# Mutations in a minibinder against the RGS domain of mouse RGS14

Target, the RGS domain of mouse regulator of G-protein signaling 14: SFERLLQDPRGLAYFTEFLKKEFSAENVTFWKACERFQQIPASDTKQLAQEAHNIYHEFLSSQALSPVNIDRQAWLSEEVLAQPRPDMFRAQQLQIFNLMKFDSYARFVKSPLYQECL

Starting design, a 74-residue minibinder: MEELLERYEEIADTDDFDKFFEVFEEYRDEYKEAGKGELFEVLFRRAKESRDKYIIRYLFNKLLRLYREILAEQ

Folding the sequences together gives this model.
Amino acid sequence: SFERLLQDPRGLAYFTEFLKKEFSAENVTFWKACERFQQIPASDTKQLAQEAHNIYHEFLSSQALSPVNIDRQAWLSEEVLAQPRPDMFRAQQLQIFNLMKFDSYARFVKSPLYQECL
Amino acid sequence: MEELLERYEEIADTDDFDKFFEVFEEYRDEYKEAGKGELFEVLFRRAKESRDKYIIRYLFNKLLRLYREILAEQ
Repeated sequence: SFERLLQDPRGLAYFTEFLKKEFSAENVTFWKACERFQQIPASDTKQLAQEAHNIYHEFLSSQALSPVNIDRQAWLSEEVLAQPRPDMFRAQQLQIFNLMKFDSYARFVKSPLYQECL
Repeated sequence: MEELLERYEEIADTDDFDKFFEVFEEYRDEYKEAGKGELFEVLFRRAKESRDKYIIRYLFNKLLRLYREILAEQ
């Protein structure tokens, strides 16, 4: 399953290479960053602030270098960075998870890279 | 040089995807000359085959981002 693929280091590496071939690796990079972010303790406000800033400006701002495609409904303004929380990116992460699951993964399992991974 | 970026901004908010295809088709050879021809064809074909407006816009946004990378490497 896609969920198991993301938990398996070998499977994740192959899927990442597939995404690079489709110019879509920002999706899995963003997903991974959000996974690590949600593990930061709520009490660690310095780390939360720094990592929230890094994720927002890398992937979510209008000037992002590796922009991910987020629906207007889940758009985040920069003002959220004033009070970061470990769960602040969960909606965006879910959208990107579903994009990968229902778009990229469907092609990946039919690809030569998937056959090599088996 | 940046003509594709300007033309994209003029149509980006529309649902006239035939125009999107027409515009990006004109730049096919530029992608190919920059060594990105195969990636252009993969993304362009996926957009043509899709029936989902969200996916079509997503793929054209990727083509535009790829074009920006070509310009940055020049």

The site includes target residues K21 to N27, a loop running from A64 to R72, and a helical surface bearing Q95, L99, F102, D103 and R107. From helix 3 of the starting binder, L39 rests against target E22 and F23, and R46 forms salt bridges with target E22 and D103. From helix 4, Y54 and Y58 meet target N69, while K62, R65, L66 and E69 gather around target F23.

All structures and binding outcomes described here are computed, not measured. Each candidate is made from the best design so far, called the template, and compared with it.

## 1. E30F

E30F improves predicted binding and becomes the template. Neither glutamate nor phenylalanine at this helix 2 position keeps steady contact with the target, so the contacts do not explain the gain.

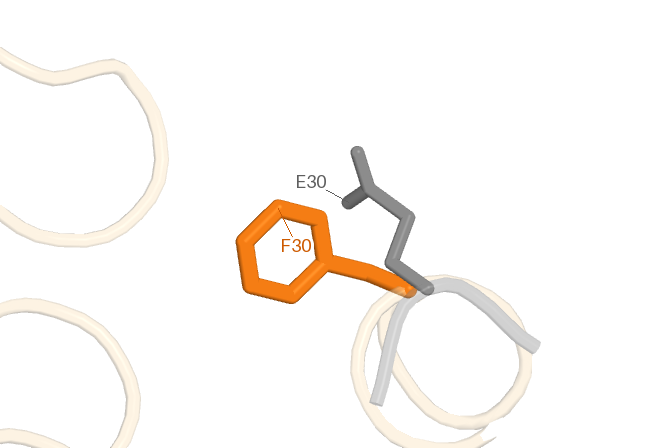
E30F, with the old side chain gray and the new one orange; target residues, blue in close-ups, are too distant to appear here. These views use one predicted model apiece and draw its polar contacts as dashes; some don't hold up in repeat predictions, and the text doesn't count them.

## 2. R46W, K62I and R65Y

The candidate carrying R46W, K62I and R65Y scores far below the template. The original side chains form salt bridges, R46 with target E22 and D103, and K62 and R65 with target E26. The mutant cannot be placed reliably on the target. Removing so much positive charge opposite acidic residues is a plausible cause.

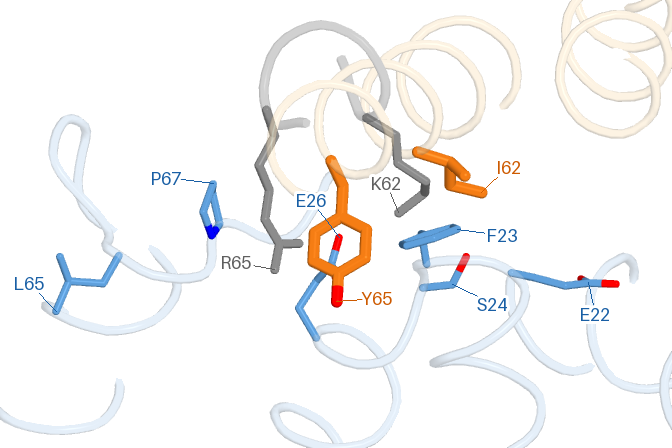
K62I and R65Y beside target E22, F23, S24, E26, L65 and P67.

## 3. R46H and L59H

R46H with L59H gives a better predicted binder, and both are kept. H46 gives up arginine's salt bridges but lies against target E22 and hydrogen bonds to target R107, removing a close approach of positive charges. On helix 4, H59 hydrogen bonds to target D103, where leucine had no lasting contact. The binder shifts, bringing its E38 and V42 onto target F23 and losing hydrogen bonds to target S24 and N69. Either mutation could account for the gain.

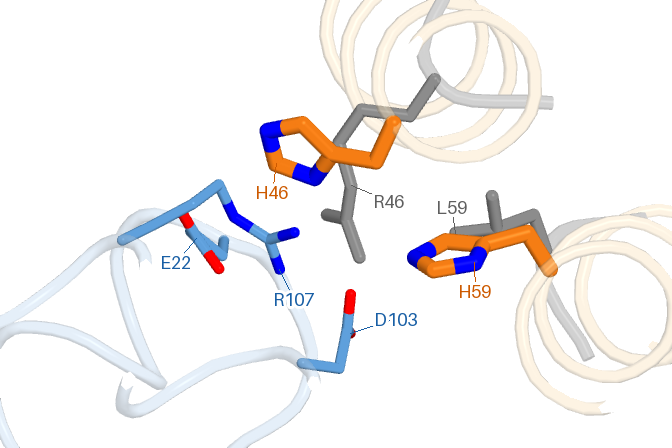
R46H and L59H with target E22, D103 and R107.

## 4. E38H and H46R

Predicted binding is reduced by E38H with H46R, and the template stands. On helix 3, H38 loses glutamate's contact with target F23. R46 regains a salt bridge to target E22 but again sits near the like charge of target R107, and the pose shifts. That repulsion may contribute, though it is not tested separately.

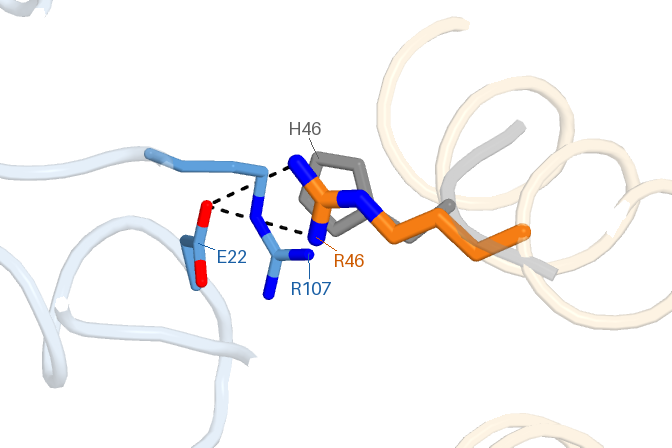
H46R with target E22 and R107.

## 5. V42M, L43F and Y54F

With V42M, L43F and Y54F, the candidate scores far above the template and replaces it. Where Y54 only grazed the target, F54 packs against target N69, I70, D71 and L99. On helix 3, M42 keeps valine's contact with target E22 but not F23, and F43 remains marginal to the interface. Binder D13 gains a salt bridge to target R72, and binder Y58 a hydrogen bond to target E26. Losing the hydroxyl may let ring 54 seat more closely, but the credit belongs to the mutations as a group.

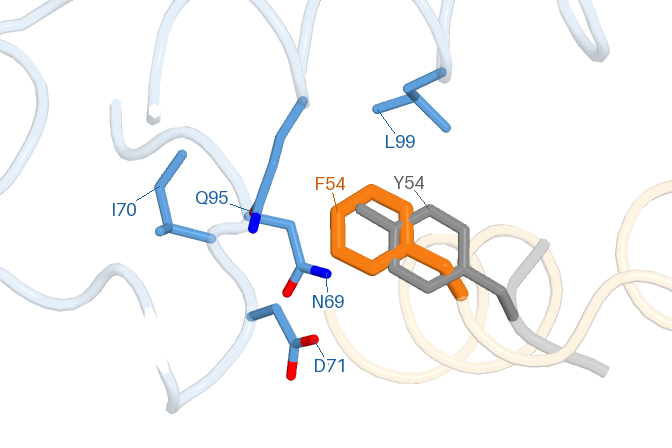
Y54F among target N69, I70, D71, Q95 and L99.

## 6. I55F and Y58K

I55F and Y58K make a far poorer predicted binder and are dropped. In the template's helix 4, I55 lies against target F102 and D103, while Y58 hydrogen bonds to target E26 and N27 and contacts target N69 and L99. No dependable pose emerges for the mutant. Lysine probably cannot replace the ring's packing, and phenylalanine may crowd position 55.

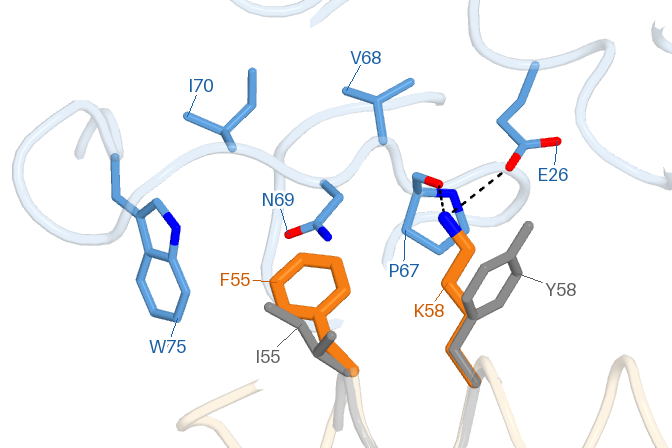
Y58K and I55F, with the old binder laid onto the new pose, near target E26, P67, V68, N69, I70 and W75.

## 7. L39E

L39E slightly reduces predicted binding and is not retained. Both side chains touch target F23, although a carboxylate is presumably less suited than leucine to an aromatic neighbor. Binder E38 also reaches that ring, but binder D13 loses target R72, and binder F54 loses target N69 and I70.

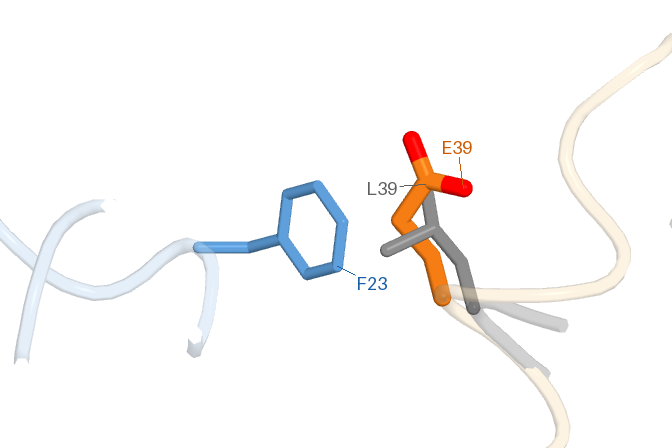
L39E against target F23.

## 8. F24L and L39E

Together, F24L and L39E score below the template, which stays. Binder position 24, on helix 2, has no steady target contact in either form. E39 still meets target F23, and the losses at binder D13 and F54 recur. The smaller leucine might disturb the binder's own packing, which these contacts cannot show.

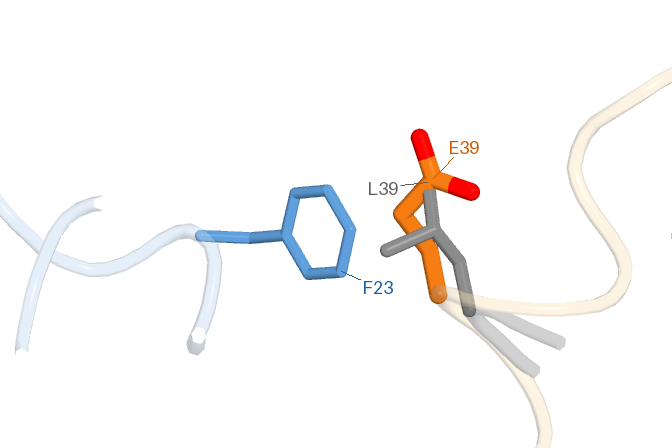
L39E in this double mutant, beside target F23.

## 9. L39E and H46Y

Pairing L39E with H46Y yields a poorer predicted binder, so neither is kept. Y46 still lies against target E22 and R107, but its hydrogen bond goes to E22 instead of R107. E39 stays on target F23. Binder D13 and F54 lose loop contacts as they do with L39E alone, so those losses need not come from tyrosine.

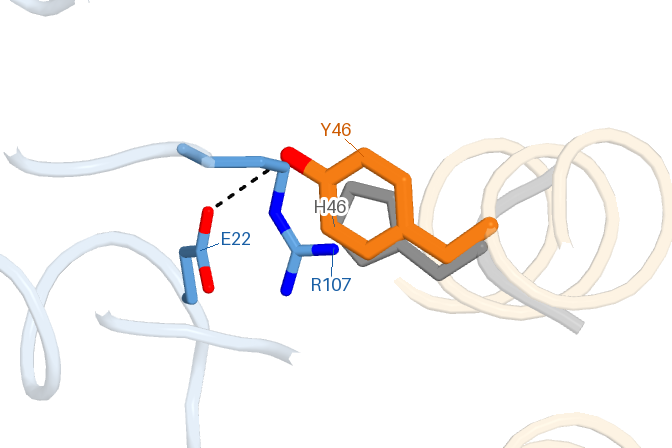
H46Y with target E22 and R107.

## 10. N61Q

N61Q scores slightly below the template and is set aside. On helix 4, glutamine preserves the hydrogen bond to target N69 but not asparagine's packing against it. Binder Y58 also loses its hydrogen bond to target E26 and its packing against target N27. The shorter amide appears to fit a little better.

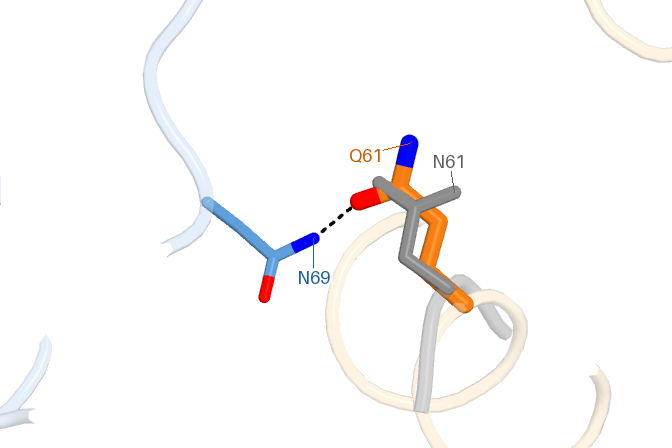
N61Q next to target N69.

## 11. L39E, Y67F and L71I

Predicted binding is reduced with L39E, Y67F and L71I, leaving the template in place. Binder positions 67 and 71, on helix 4, make no sustained target contact before or after. E39 remains against target F23, while the binder's D13 and H46 lose their bonds to target R72 and R107, respectively. The part played by the helix 4 mutations is unclear.

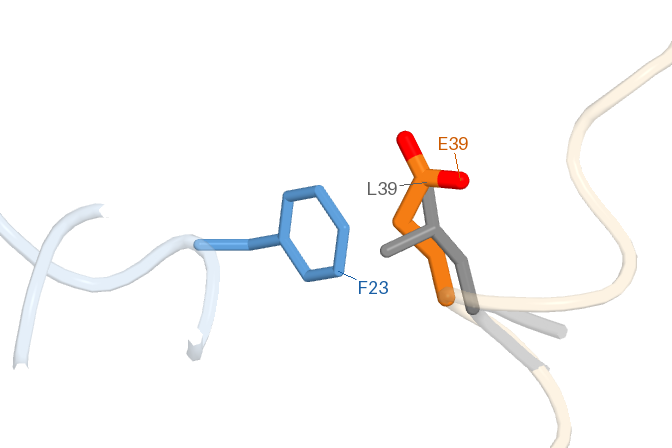
L39E in this triple mutant, beside target F23.

## 12. H59K

H59K leaves predicted binding essentially unchanged, and histidine is retained. Lysine turns the hydrogen bond with target D103 into a salt bridge but also brings positive charge near target R107. The attraction and repulsion may roughly cancel.

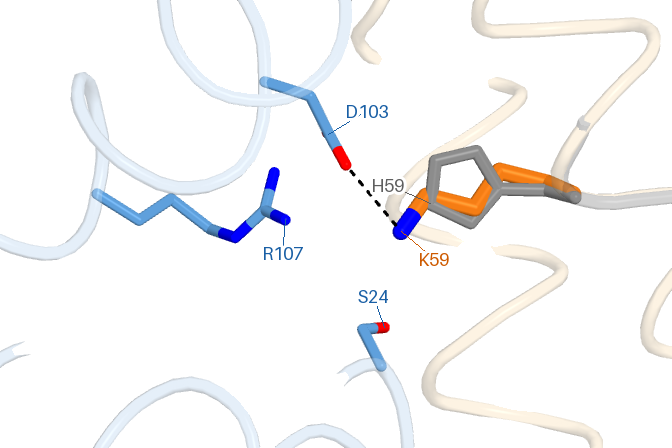
H59K with target S24, D103 and R107.

## 13. D13E

The D13E candidate scores about level with the template and does not replace it. Either acid in this binder loop forms a salt bridge with target R72, suggesting that the pairing tolerates the extra length.

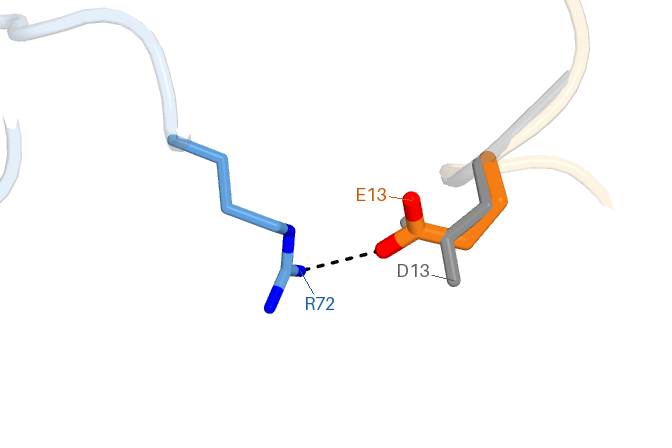
D13E opposite target R72.

## 14. H46W and F54I

H46W with F54I greatly reduces predicted binding, and both are discarded. W46 keeps the packing against target E22 and R107 without the hydrogen bond to R107. I54 makes none of phenylalanine's steady contacts with target N69, I70, D71 and L99, perhaps because the branched side chain has less reach. Either loss could matter.

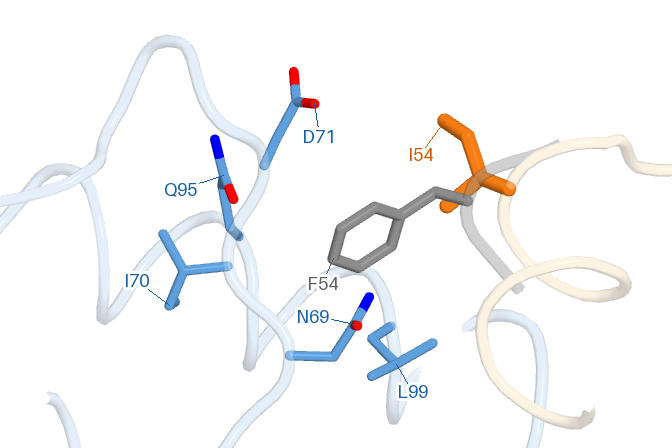
F54I with target N69, I70, D71, Q95 and L99.

## 15. Y58R and H59L

Combining Y58R and H59L gives a far poorer predicted binder that is not carried forward. The mutations remove the tyrosine that bonds to target E26 and N27 and the histidine that bonds to target D103. The new pose is too uncertain to assign contacts. As in candidate 6, a long cation may be a poor substitute for binder Y58, though neither candidate isolates that change.

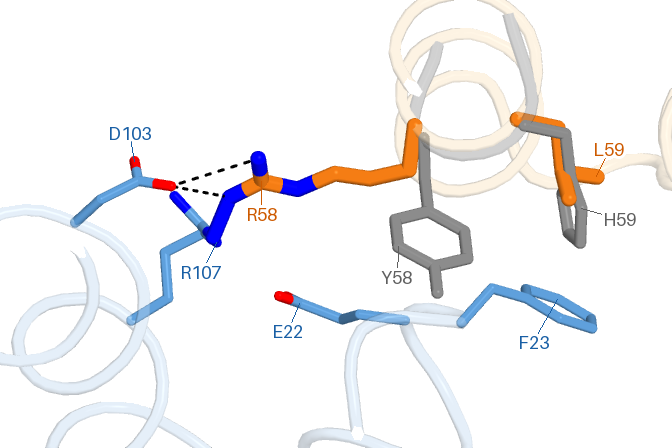
Y58R and H59L, with the old binder laid onto the new pose, near target E22, F23, D103 and R107.

## 16. I55Y

I55Y alone scores far below the template, so isoleucine stays. Tyrosine contacts target L99 instead of target F102 and D103. Binder F54 loses target L99, and the binder's D13 salt bridge and H46 hydrogen bond also disappear. The larger ring probably does not fit the space isoleucine fills, disturbing the wider interface.

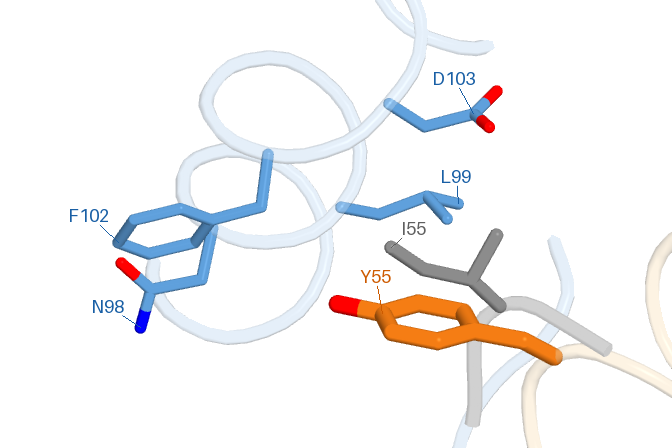
I55Y among target N98, L99, F102 and D103.

## 17. H46E and F54E

H46E and F54E reduce predicted binding and are not adopted. E46 forms a salt bridge with target R107 but approaches the like charge of target D103, while E54 has no stable target contact. The binder shifts, and its I55 leaves target F102 and D103. The new ion pair seems insufficient to offset the repulsion and lost packing.

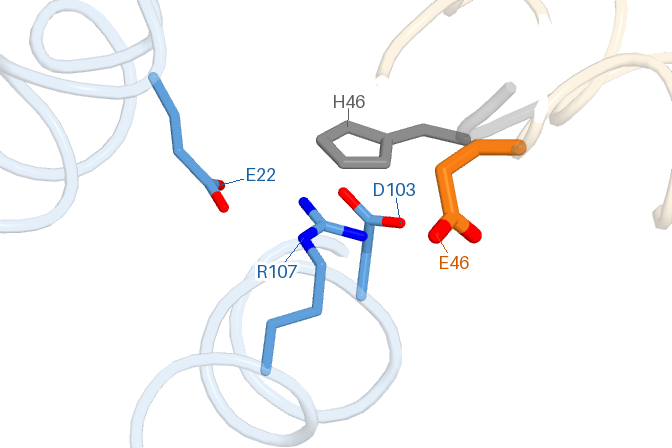
H46E with target E22, D103 and R107.

## 18. M42Y and H59Y

Predicted binding is greatly reduced by M42Y with H59Y, and the template holds. Y42 hydrogen bonds to target E22, where methionine packed, and Y59 bonds to target R107 as well as D103. However, binder H46 loses its own bond to target R107, and binder F54 leaves target N69 and I70. Accommodating the bulkier rings may cost more than their hydrogen bonds return.

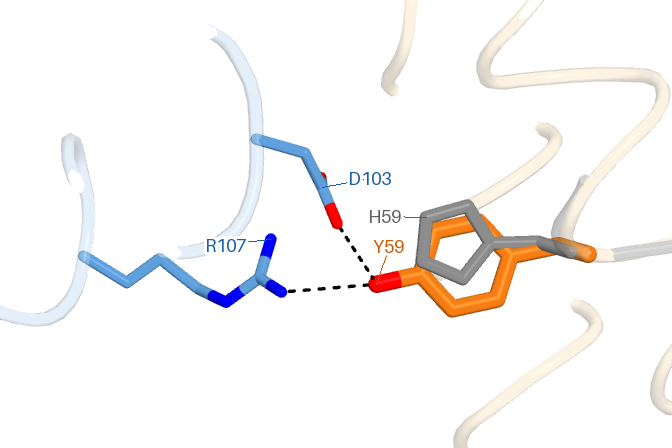
H59Y beside target D103 and R107.

## 19. H46Y and F54Q

With H46Y and F54Q, predicted binding is about the same, and the template is kept. Y46 packs against target E22 and R107, moving its hydrogen bond to E22. Of phenylalanine's contacts, Q54 retains only target D71. The contacts do not explain why this loss is tolerated, but the result suggests that position 54 need not always be aromatic.

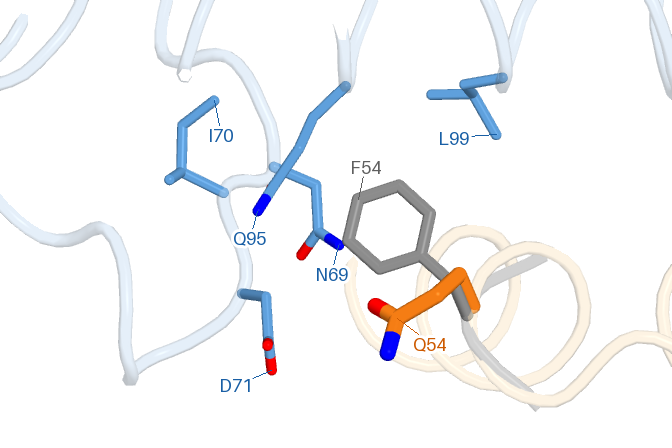
F54Q with target N69, I70, D71, Q95 and L99.

## The best design and what the predictions favor

Candidate 5 is the best design, a far better predicted binder than the start. It carries E30F, V42M, L43F, R46H, Y54F and L59H.

Final sequence: MEELLERYEEIADTDDFDKFFEVFEEYRDFYKEAGKGELFEMFFRHAKESRDKFIIRYHFNKLLRLYREILAEQ

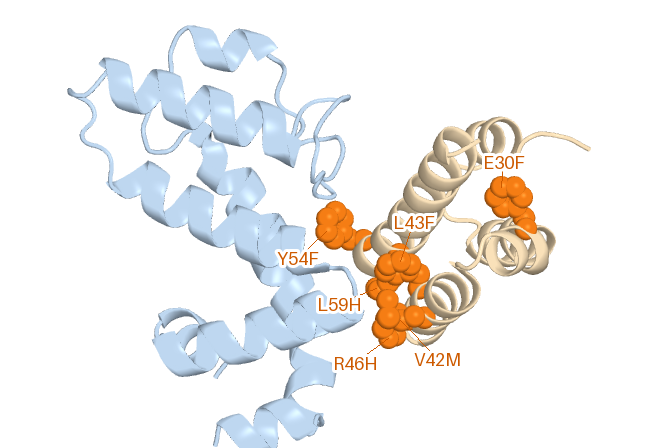
The final complex, with the target pale blue, the binder pale orange and side chains that differ from the start as orange spheres.

The predictions favor an interface centered on binder helix 4. Compact, hydrophobic I55 sits against target F102 and D103, and Y58 combines ring packing with hydrogen bonds to target E26 and N27. F54 spans the target loop and L99, although glutamine is tolerated there alongside H46Y. Binder N61 offers a short amide to target N69, binder K62 a positive charge to target E26, and binder R65 a hydrogen bond to the backbone of target L65.

Around the mixed charges of target E22, D103 and R107, the predictions favor hydrogen-bonding histidines at binder positions 46 and 59, with lysine comparable at 59. They also lean toward leucine at binder position 39 against target F23, and accept either acid at binder position 13 opposite target R72. Binder F30 helps without steady target contact, while M42 and F43 are supported only together with F54.

The clearest single change to avoid is tyrosine at binder position 55, and glutamate at 39 carries a slight penalty. On the evidence of combined mutations only, the predictions also disfavor a cation at 58, stripping the positive charges from 46, 62 and 65 together, isoleucine or glutamate at 54, and paired tyrosines at 42 and 59.